Q: The target is the DUF732 domain-containing protein from Mycolicibacterium mengxianglii, and the binder is a nanobody, numbered sequentially along its chain.
Target sequence: MAALLIGGCGGDEQAAADETFISDLSSDDYWRNTDRANAIDAGHAFCDAVIDLNSQGKTGVDAVSRMLGRYGLKSGPVLLKAAKTNYCPDVDLG
Starting nanobody: QVQLVESGGGLVQPRGSLRLSCAASGFTPSLVRMSWYRQAPGKEREMVSTILDFLNYTNYSDSVKGRFTISRDNAKNTVYLHMNSLKPEDTAVYYCNADLFSPGPWGQGTQVTVSS

A model of the two together, with the target as the first chain:
Amino acid sequence: MAALLIGGCGGDEQAAADETFISDLSSDDYWRNTDRANAIDAGHAFCDAVIDLNSQGKTGVDAVSRMLGRYGLKSGPVLLKAAKTNYCPDVDLG
Amino acid sequence: QVQLVESGGGLVQPRGSLRLSCAASGFTPSLVRMSWYRQAPGKEREMVSTILDFLNYTNYSDSVKGRFTISRDNAKNTVYLHMNSLKPEDTAVYYCNADLFSPGPWGQGTQVTVSS
């Protein structure tokens, strides 16, 4: 019965993306010490903001600058690169 | 002081190649959006190419896609525009620009002339 309770393709793909995302963050001290769910939420917050800007016909560069301001120039790039790679690889950043 | 200096322009035959350089000082170009623009006489400045290196992101205008390549050398604090298969319509002054947190500086420009 346990195999029937394991999620479908969408759930498996998200879990794999989250594992790779967390692994990509492990190089940074701030993210290594951040709660897993909070780190994943931060990655999705970036991607959601870029996708929203793109839906308005705007590049996502303002979301990049906002997140670098929030997380700093050391830890911010690590988050954004991991999030783009794993959650929103095809976004328009200008 | 933040400065950008373009170089590498010149006169070239059609189907020729050039490499433009944008030397940056006062900031780290890998952490900002660096762009090449061009302006032909009587026309508005138009985007040519963009790099946001820390995200492995590059982009190109349709008119140059497949012919131009933007790249970066962190050791030299320099962004390049590799221009191949040049056409007379590529004749323009080429500018580099940096922005992310606020509109950044423009360089002085470098002239590219593709002869007929």
Whether a change strengthens or weakens binding is a computed prediction here, as are the structures, and no measurement has confirmed any of it. Trial 1 makes two substitutions in the starting design: V32→G in CDR1 and F101→L in CDR3. How does the pair fare?

A: Predicted binding is stronger, so G32 and L101 are carried forward in the new incumbent. Binder F101 packs against target L68 and L73, while L101 only grazes them. V32 has no steady target contact, and neither does G32. The contacts therefore don't explain the gain, and the pair doesn't show which substitution matters.

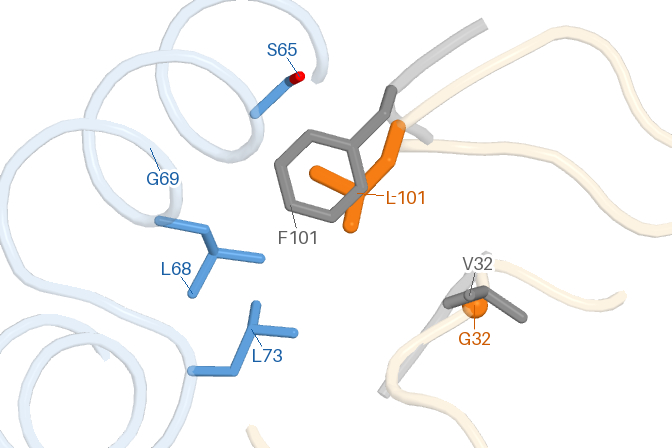
Trial 1, F101→L and V32→G, near target S65, L68, G69 and L73, with old side chains in gray, new ones in orange and target residues in blue. Here and below, any dashes link polar atoms that lie close in one sampled model; only those that persist from model to model count as bonds in the text.

Q: Trial 2 changes L31→V in CDR1 and T50→K in CDR2. In the incumbent, L31 packs on target L73 and T50 on target G94. What happens?

A: Predicted affinity decreases sharply, and the incumbent stays. The model no longer settles on a reliable way for the two proteins to meet, so there are no new contacts to read. Valine offers less greasy surface than leucine, and lysine puts a long, charged chain where a small one sat. Either could plausibly hurt, but the trial doesn't separate them.

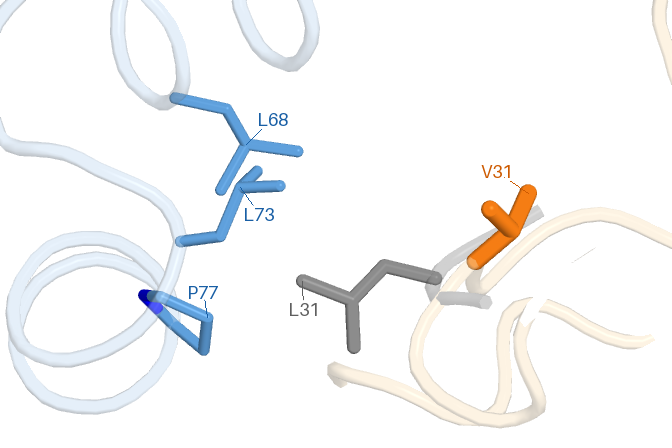
Trial 2, L31→V laid onto the earlier design's pose, with target L68, L73 and P77.

Q: Trial 3 pairs N56→K in CDR2 with L101→F in CDR3, which restores the starting residue at 101. N56 lies at the edge of target K81 and K84. Does the pair help?

A: It scores far below the incumbent, which is kept. Again the predicted complex has no dependable arrangement. A likely contributor is charge: K56 would bring a positive group towards two positive target lysines. F101 was present in the starting design, but its effect here isn't isolated.

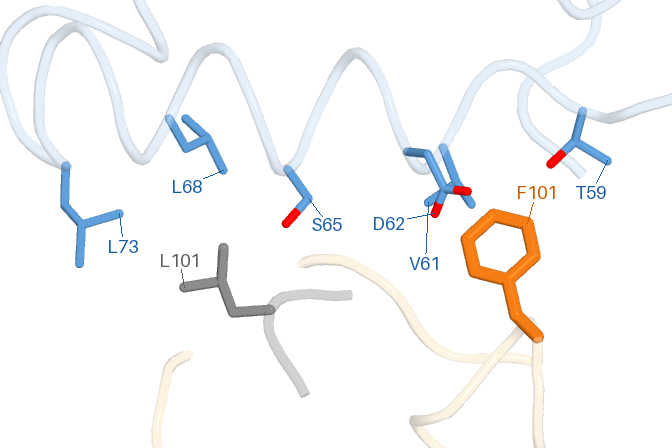
Trial 3, L101→F laid onto the earlier design's pose, with target T59, V61, D62, S65, L68 and L73.

Q: Trial 4 substitutes Y57→E in CDR2 and L101→Y in CDR3. Y57 packs on target K84 and L93, and its side chain hydrogen-bonds to D92 and to the backbone of L93 and G94. What does the change do?

A: Predicted binding is much weaker, and both substitutions are dropped. No trustworthy interface comes out of the model. Glutamate lacks tyrosine's aromatic ring and is negatively charged, like target D92, so a loss of packing plus some repulsion is a reasonable inference. L101→Y may also contribute.

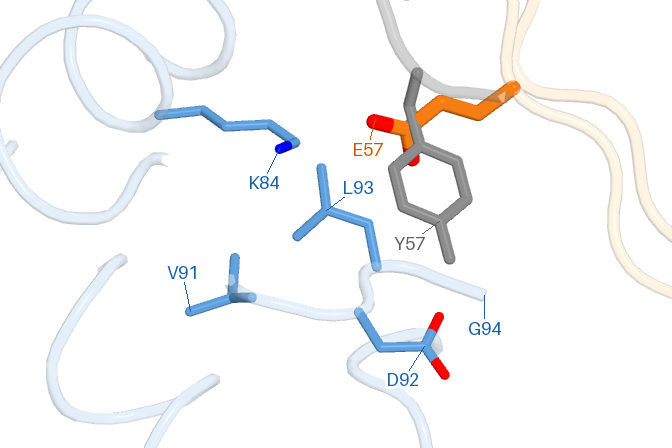
Trial 4, Y57→E, with target K84, V91, D92, L93 and G94.

Q: Trial 5 keeps to CDR2, with L55→F and N59→S. L55 packs on target V64, L80 and K81, and N59 hydrogen-bonds to the backbone of G94. How does this variant compare?

A: The incumbent remains well ahead. The nanobody is now modelled in a different position, where F55 has no steady target contact and S59 merely brushes L73. Phenylalanine is greasy too, so hydrophobicity alone doesn't preserve this contact; its bulkier, flat ring may fit less well. Serine is shorter than asparagine, which may cost the bond to G94.

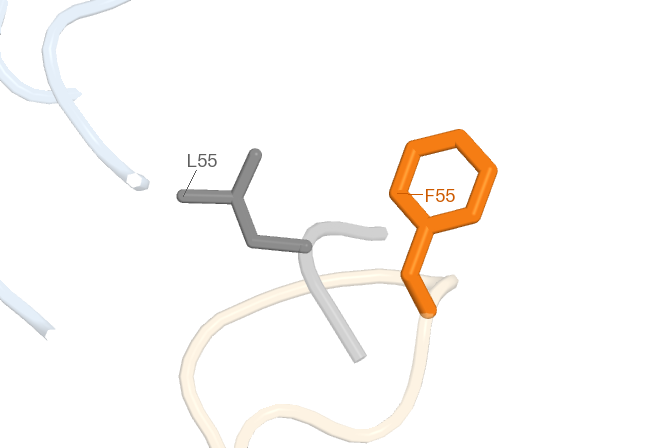
Trial 5, L55→F, with the old binder laid onto the new pose and no target residue close enough to be drawn.

Q: Trial 6 substitutes P29→I in CDR1 and N56→D in CDR2, the latter near target K81 and K84. What is the result?

A: Predicted affinity increases, and I29 and D56 join the incumbent. N56 has only marginal contact with the two lysines, whereas D56 forms a salt bridge with K81. The backbone of L55 also gains a hydrogen bond to K84. Opposite charges meeting at K81 probably help, though I29, which has no steady target contact, changes at the same time.

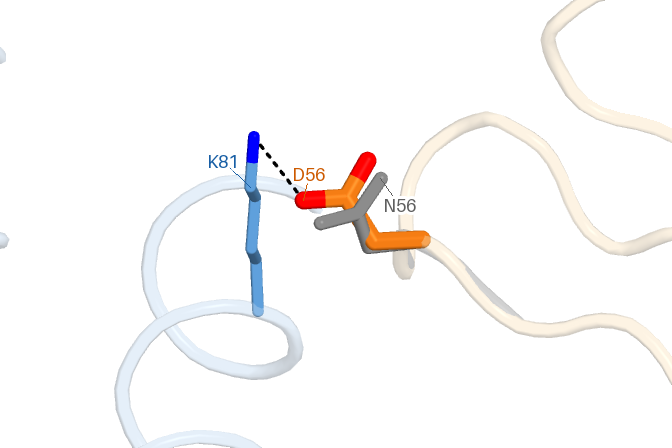
Trial 6, N56→D, with target K81.

Q: Trial 7 changes R33→H in CDR1 and F54→W in CDR2. R33 hydrogen-bonds to target T59 and to the backbone of L93, and packs on V61. F54 packs on V64, L68 and P77. Does the new pair hold on?

A: No, it scores far below the incumbent. The modelled pose shifts: H33 has only slight contact with V61, L93 and G94, and W54 has no steady partner. Histidine is shorter than arginine, which may explain the lost hydrogen bonds. Tryptophan may be too large for the space F54 fills, but the two effects are mixed.

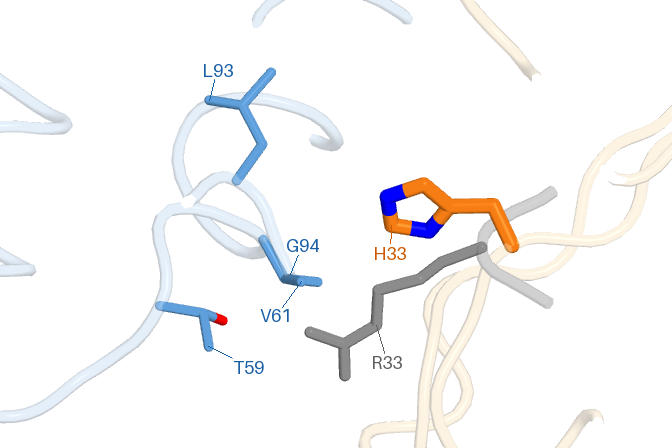
Trial 7, R33→H, with target T59, V61, L93 and G94.

Q: Trial 8 tries F54→W again, now with L100→Q in CDR3. L100 packs on target V61, V64 and S65. What does this combination do?

A: Predicted binding is far weaker, and the incumbent stands. The model finds no convincing interface. Glutamine is polar where leucine gives greasy contact with V61 and V64, so lost hydrophobic packing is a sensible suspicion. W54 has now appeared in two poor variants, each time with a partner.

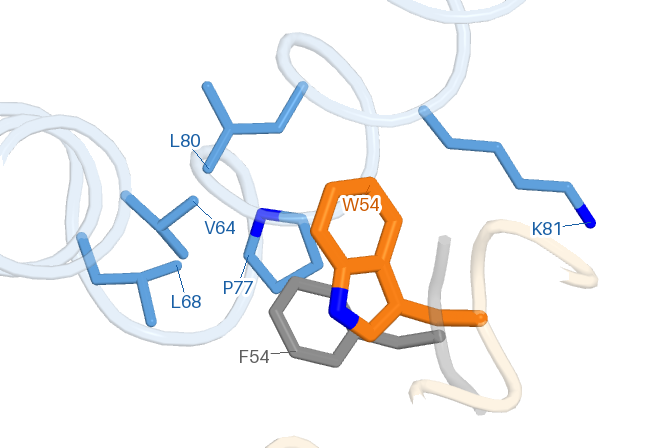
Trial 8, F54→W laid onto the earlier design's pose, with target V64, L68, P77, L80 and K81.

Q: Trial 9 substitutes L52→W and D56→K, both in CDR2. L52 packs on target L93, and D56 holds the salt bridge to K81. Where does that leave the design?

A: Well behind the incumbent, which is unchanged. The predicted complex loses its definition. K56 replaces an attraction to K81 with likely repulsion, echoing the earlier poor result with lysine here. W52 is much bulkier than leucine and may add to the damage, but no variant tests it alone.

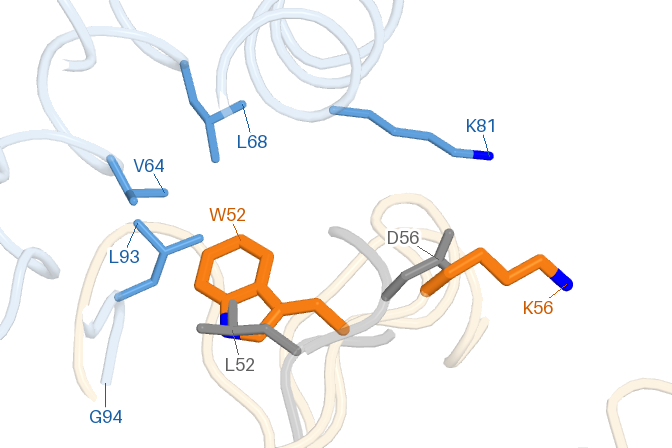
Trial 9, L52→W and D56→K, with target V64, L68, K81, L93 and G94.

Q: Trial 10 makes L31→Q in CDR1 and Y57→F in CDR2. Phenylalanine keeps the aromatic ring of Y57 but not its hydroxyl. Is the ring enough?

A: Not in this combination: predicted affinity falls by a large margin, and no reliable pose emerges. F57 can't make the side-chain hydrogen bonds that Y57 makes to D92 and to the backbone of L93 and G94. Q31 also puts a polar group against greasy L73, so the hydroxyl can't take all the blame.

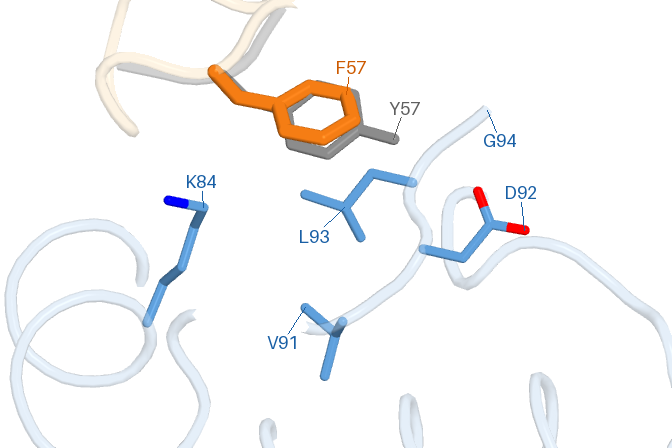
Trial 10, Y57→F laid onto the earlier design's pose, with target K84, V91, D92, L93 and G94.

Q: Trial 11 repeats L31→Q and adds D56→E, which keeps the negative charge on a longer side chain. How does it rank?

A: Far below the incumbent, even though E56 keeps the salt bridge to K81 and F54 gains packing on L80. Q31 has only weak contact with L68 and L73. Elsewhere, R33 loses its hydrogen bonds to T59 and the L93 backbone, and the L55 backbone loses its bond to K84. Polar Q31 is a poor match for leucines, but the longer acid may matter too.

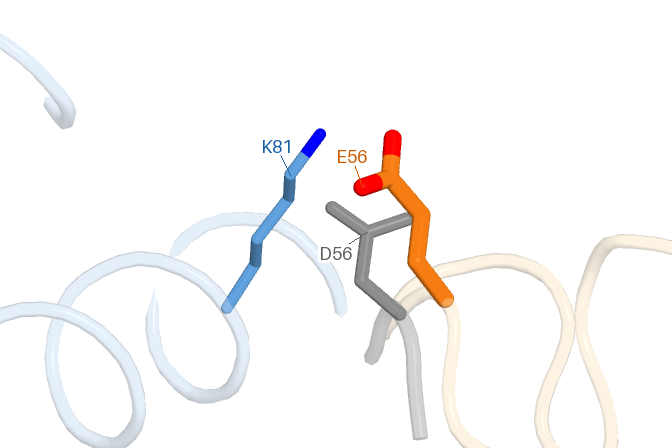
Trial 11, D56→E, with target K81.

Q: Trial 12 substitutes T50→V and L55→I in CDR2, both modest changes in size. T50 packs on target G94; L55 packs on L80 and K81. Are they tolerated?

A: They aren't: predicted binding is much weaker. I55 still packs on L80 and K81, but its backbone hydrogen bond to K84 is gone. V50 makes only light contact with G94. N59 gains a hydrogen bond to D92, while R33 loses those to T59 and the L93 backbone. The lost polar contacts may outweigh the gain, and the trial can't assign the fault to one substitution.

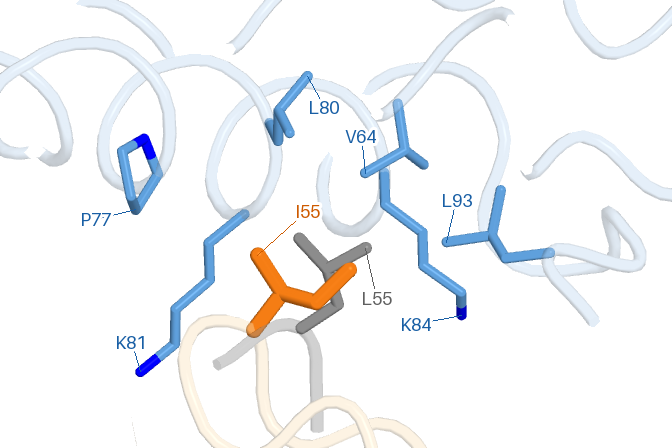
Trial 12, L55→I, with target V64, P77, L80, K81, K84 and L93.

Q: Trial 13 combines F54→W with D56→E, so one aromatic replaces another and one acid replaces another. What changes?

A: The variant scores far below the incumbent, although its contacts look largely intact. W54 packs on V64, L68, P77 and also L80, E56 keeps the K81 salt bridge, and L100 gains L73. The losses are R33's hydrogen bond to T59, the L55 backbone bond to K84, and Y57's packing on K84. These hardly seem to account for so large a drop.

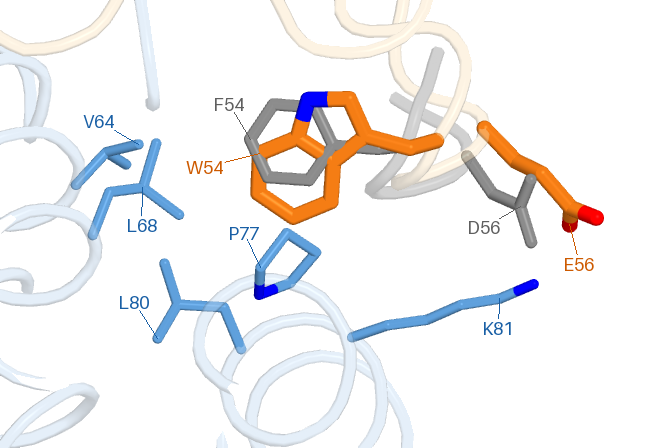
Trial 13, F54→W and D56→E, with target V64, L68, P77, L80 and K81.

Q: Trial 14 makes D56→N, returning to the starting residue, and Y57→M. What do the predictions say?

A: Predicted affinity decreases greatly, so D56 and Y57 stay. The model can't place the variant with confidence. N56 lacks the charge needed for a salt bridge to K81, and M57 is greasy but has neither ring nor hydroxyl. Since the starting design tolerated N56, M57 is the likelier culprit, though this isn't proven.

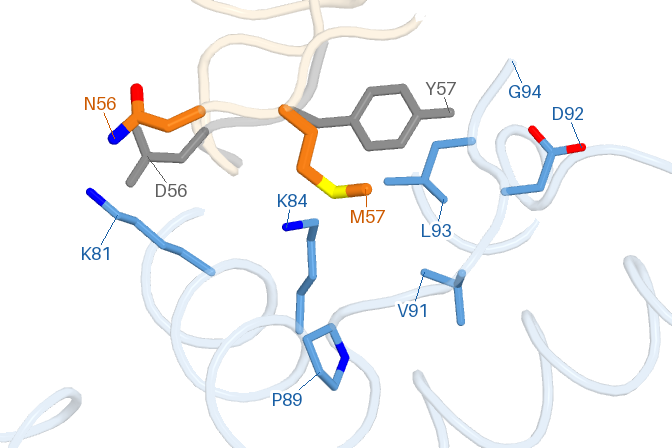
Trial 14, Y57→M and D56→N laid onto the earlier design's pose, with target K81, K84, P89, V91, D92, L93 and G94.

Q: Trial 15 changes L52→I in CDR2 and S102→R in CDR3. L52 packs on target L93; S102 has no steady target contact. What follows?

A: This variant scores above the incumbent and replaces it, carrying I52 and R102 forward. I52 still packs on L93, and R102 finds no steady contact. F54 gains L80, while the L55 backbone loses its bond to K84 and L100 loses V61. With gains and losses this mixed, the contacts don't clearly explain the improvement.

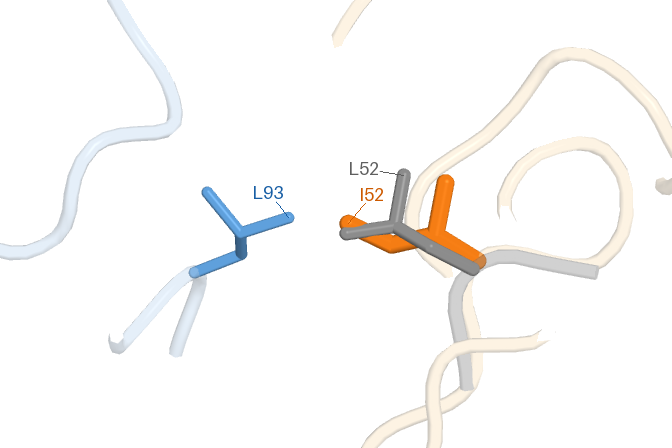
Trial 15, L52→I, with target L93.

Q: Trial 16 substitutes R33→K in CDR1 and Y57→N in CDR2. Lysine keeps the positive charge of R33, and asparagine keeps some polarity at 57. Do they serve?

A: Predicted binding is far weaker, and the incumbent holds. No dependable pose results. N57 is small and lacks the ring that packs on K84 and L93. K33 keeps the charge but not arginine's larger, multi-pronged polar group, which may matter for bonding to T59 and the L93 backbone. The two losses can't be told apart.

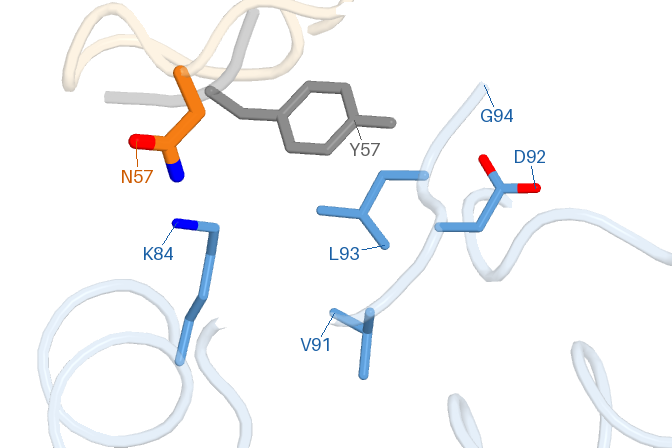
Trial 16, Y57→N laid onto the earlier design's pose, with target K84, V91, D92, L93 and G94.

Q: Trial 17 makes F54→G and N59→D in CDR2. F54 packs on target L68, P77 and L80; N59 hydrogen-bonds to the backbone of G94. What is the effect?

A: The pair falls far short of the incumbent, and the model offers no credible interface. Glycine has no side chain, so all of F54's greasy packing goes. D59 adds a negative charge in the neighbourhood of D92, which may also be unfavourable.

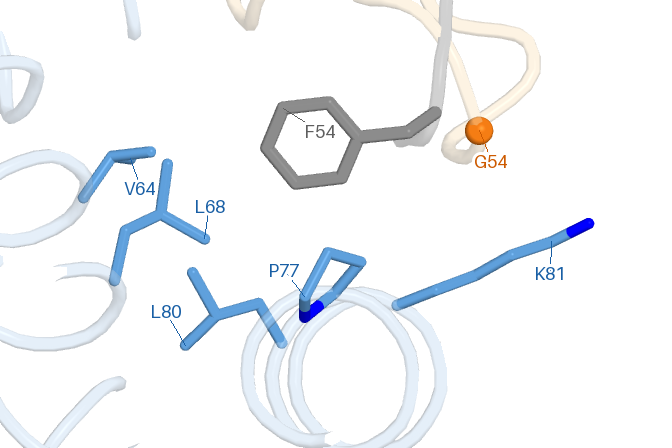
Trial 17, F54→G laid onto the earlier design's pose, with target V64, L68, P77, L80 and K81.

Q: Which design is best overall, and how does it differ from the start?

A: The incumbent from trial 15 is the overall best, with predicted binding far stronger than the starting design's. It carries P29→I, V32→G, L52→I, N56→D, F101→L and S102→R.
Final sequence: QVQLVESGGGLVQPRGSLRLSCAASGFTISLGRMSWYRQAPGKEREMVSTIIDFLDYTNYSDSVKGRFTISRDNAKNTVYLHMNSLKPEDTAVYYCNADLLRPGPWGQGTQVTVSS

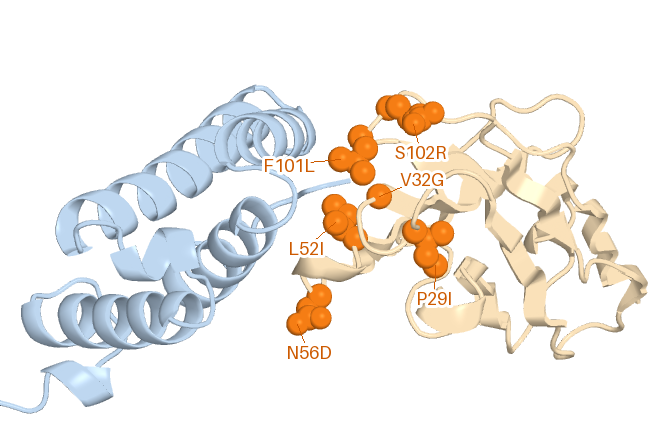
The whole final complex, with the target in pale blue, the binder in pale orange and the side chains that differ from the start as orange spheres.

Q: What does this target want from a binder?

A: The predictions favor a greasy centre flanked by polar contacts. F54 covers L68, P77 and L80; tryptophan and glycine both appear only in poor variants. L55 and L100 add hydrophobic packing, and L31 meets L73, where valine and glutamine accompany losses. At 52, a mid-sized greasy residue suits L93: isoleucine sits in the best design, while tryptophan appears in a poor one.

Around these, Y57 offers both a ring and a hydroxyl, and none of E, F, M or N replaces it successfully. R33 reaches T59 and the L93 backbone, and neither histidine nor lysine does well instead. N59 bonds to the G94 backbone, and small T50 packs on G94. At 56, aspartate pairs with K81; avoid lysine there, and don't assume glutamate is equivalent, since keeping the salt bridge doesn't rescue its variants.

Most of these lessons keep some doubt, because every trial changes two residues at once. The gains that come with G32, L101, I29 and R102 have no clear explanation in the contacts, so they are weaker guides than the interface residues.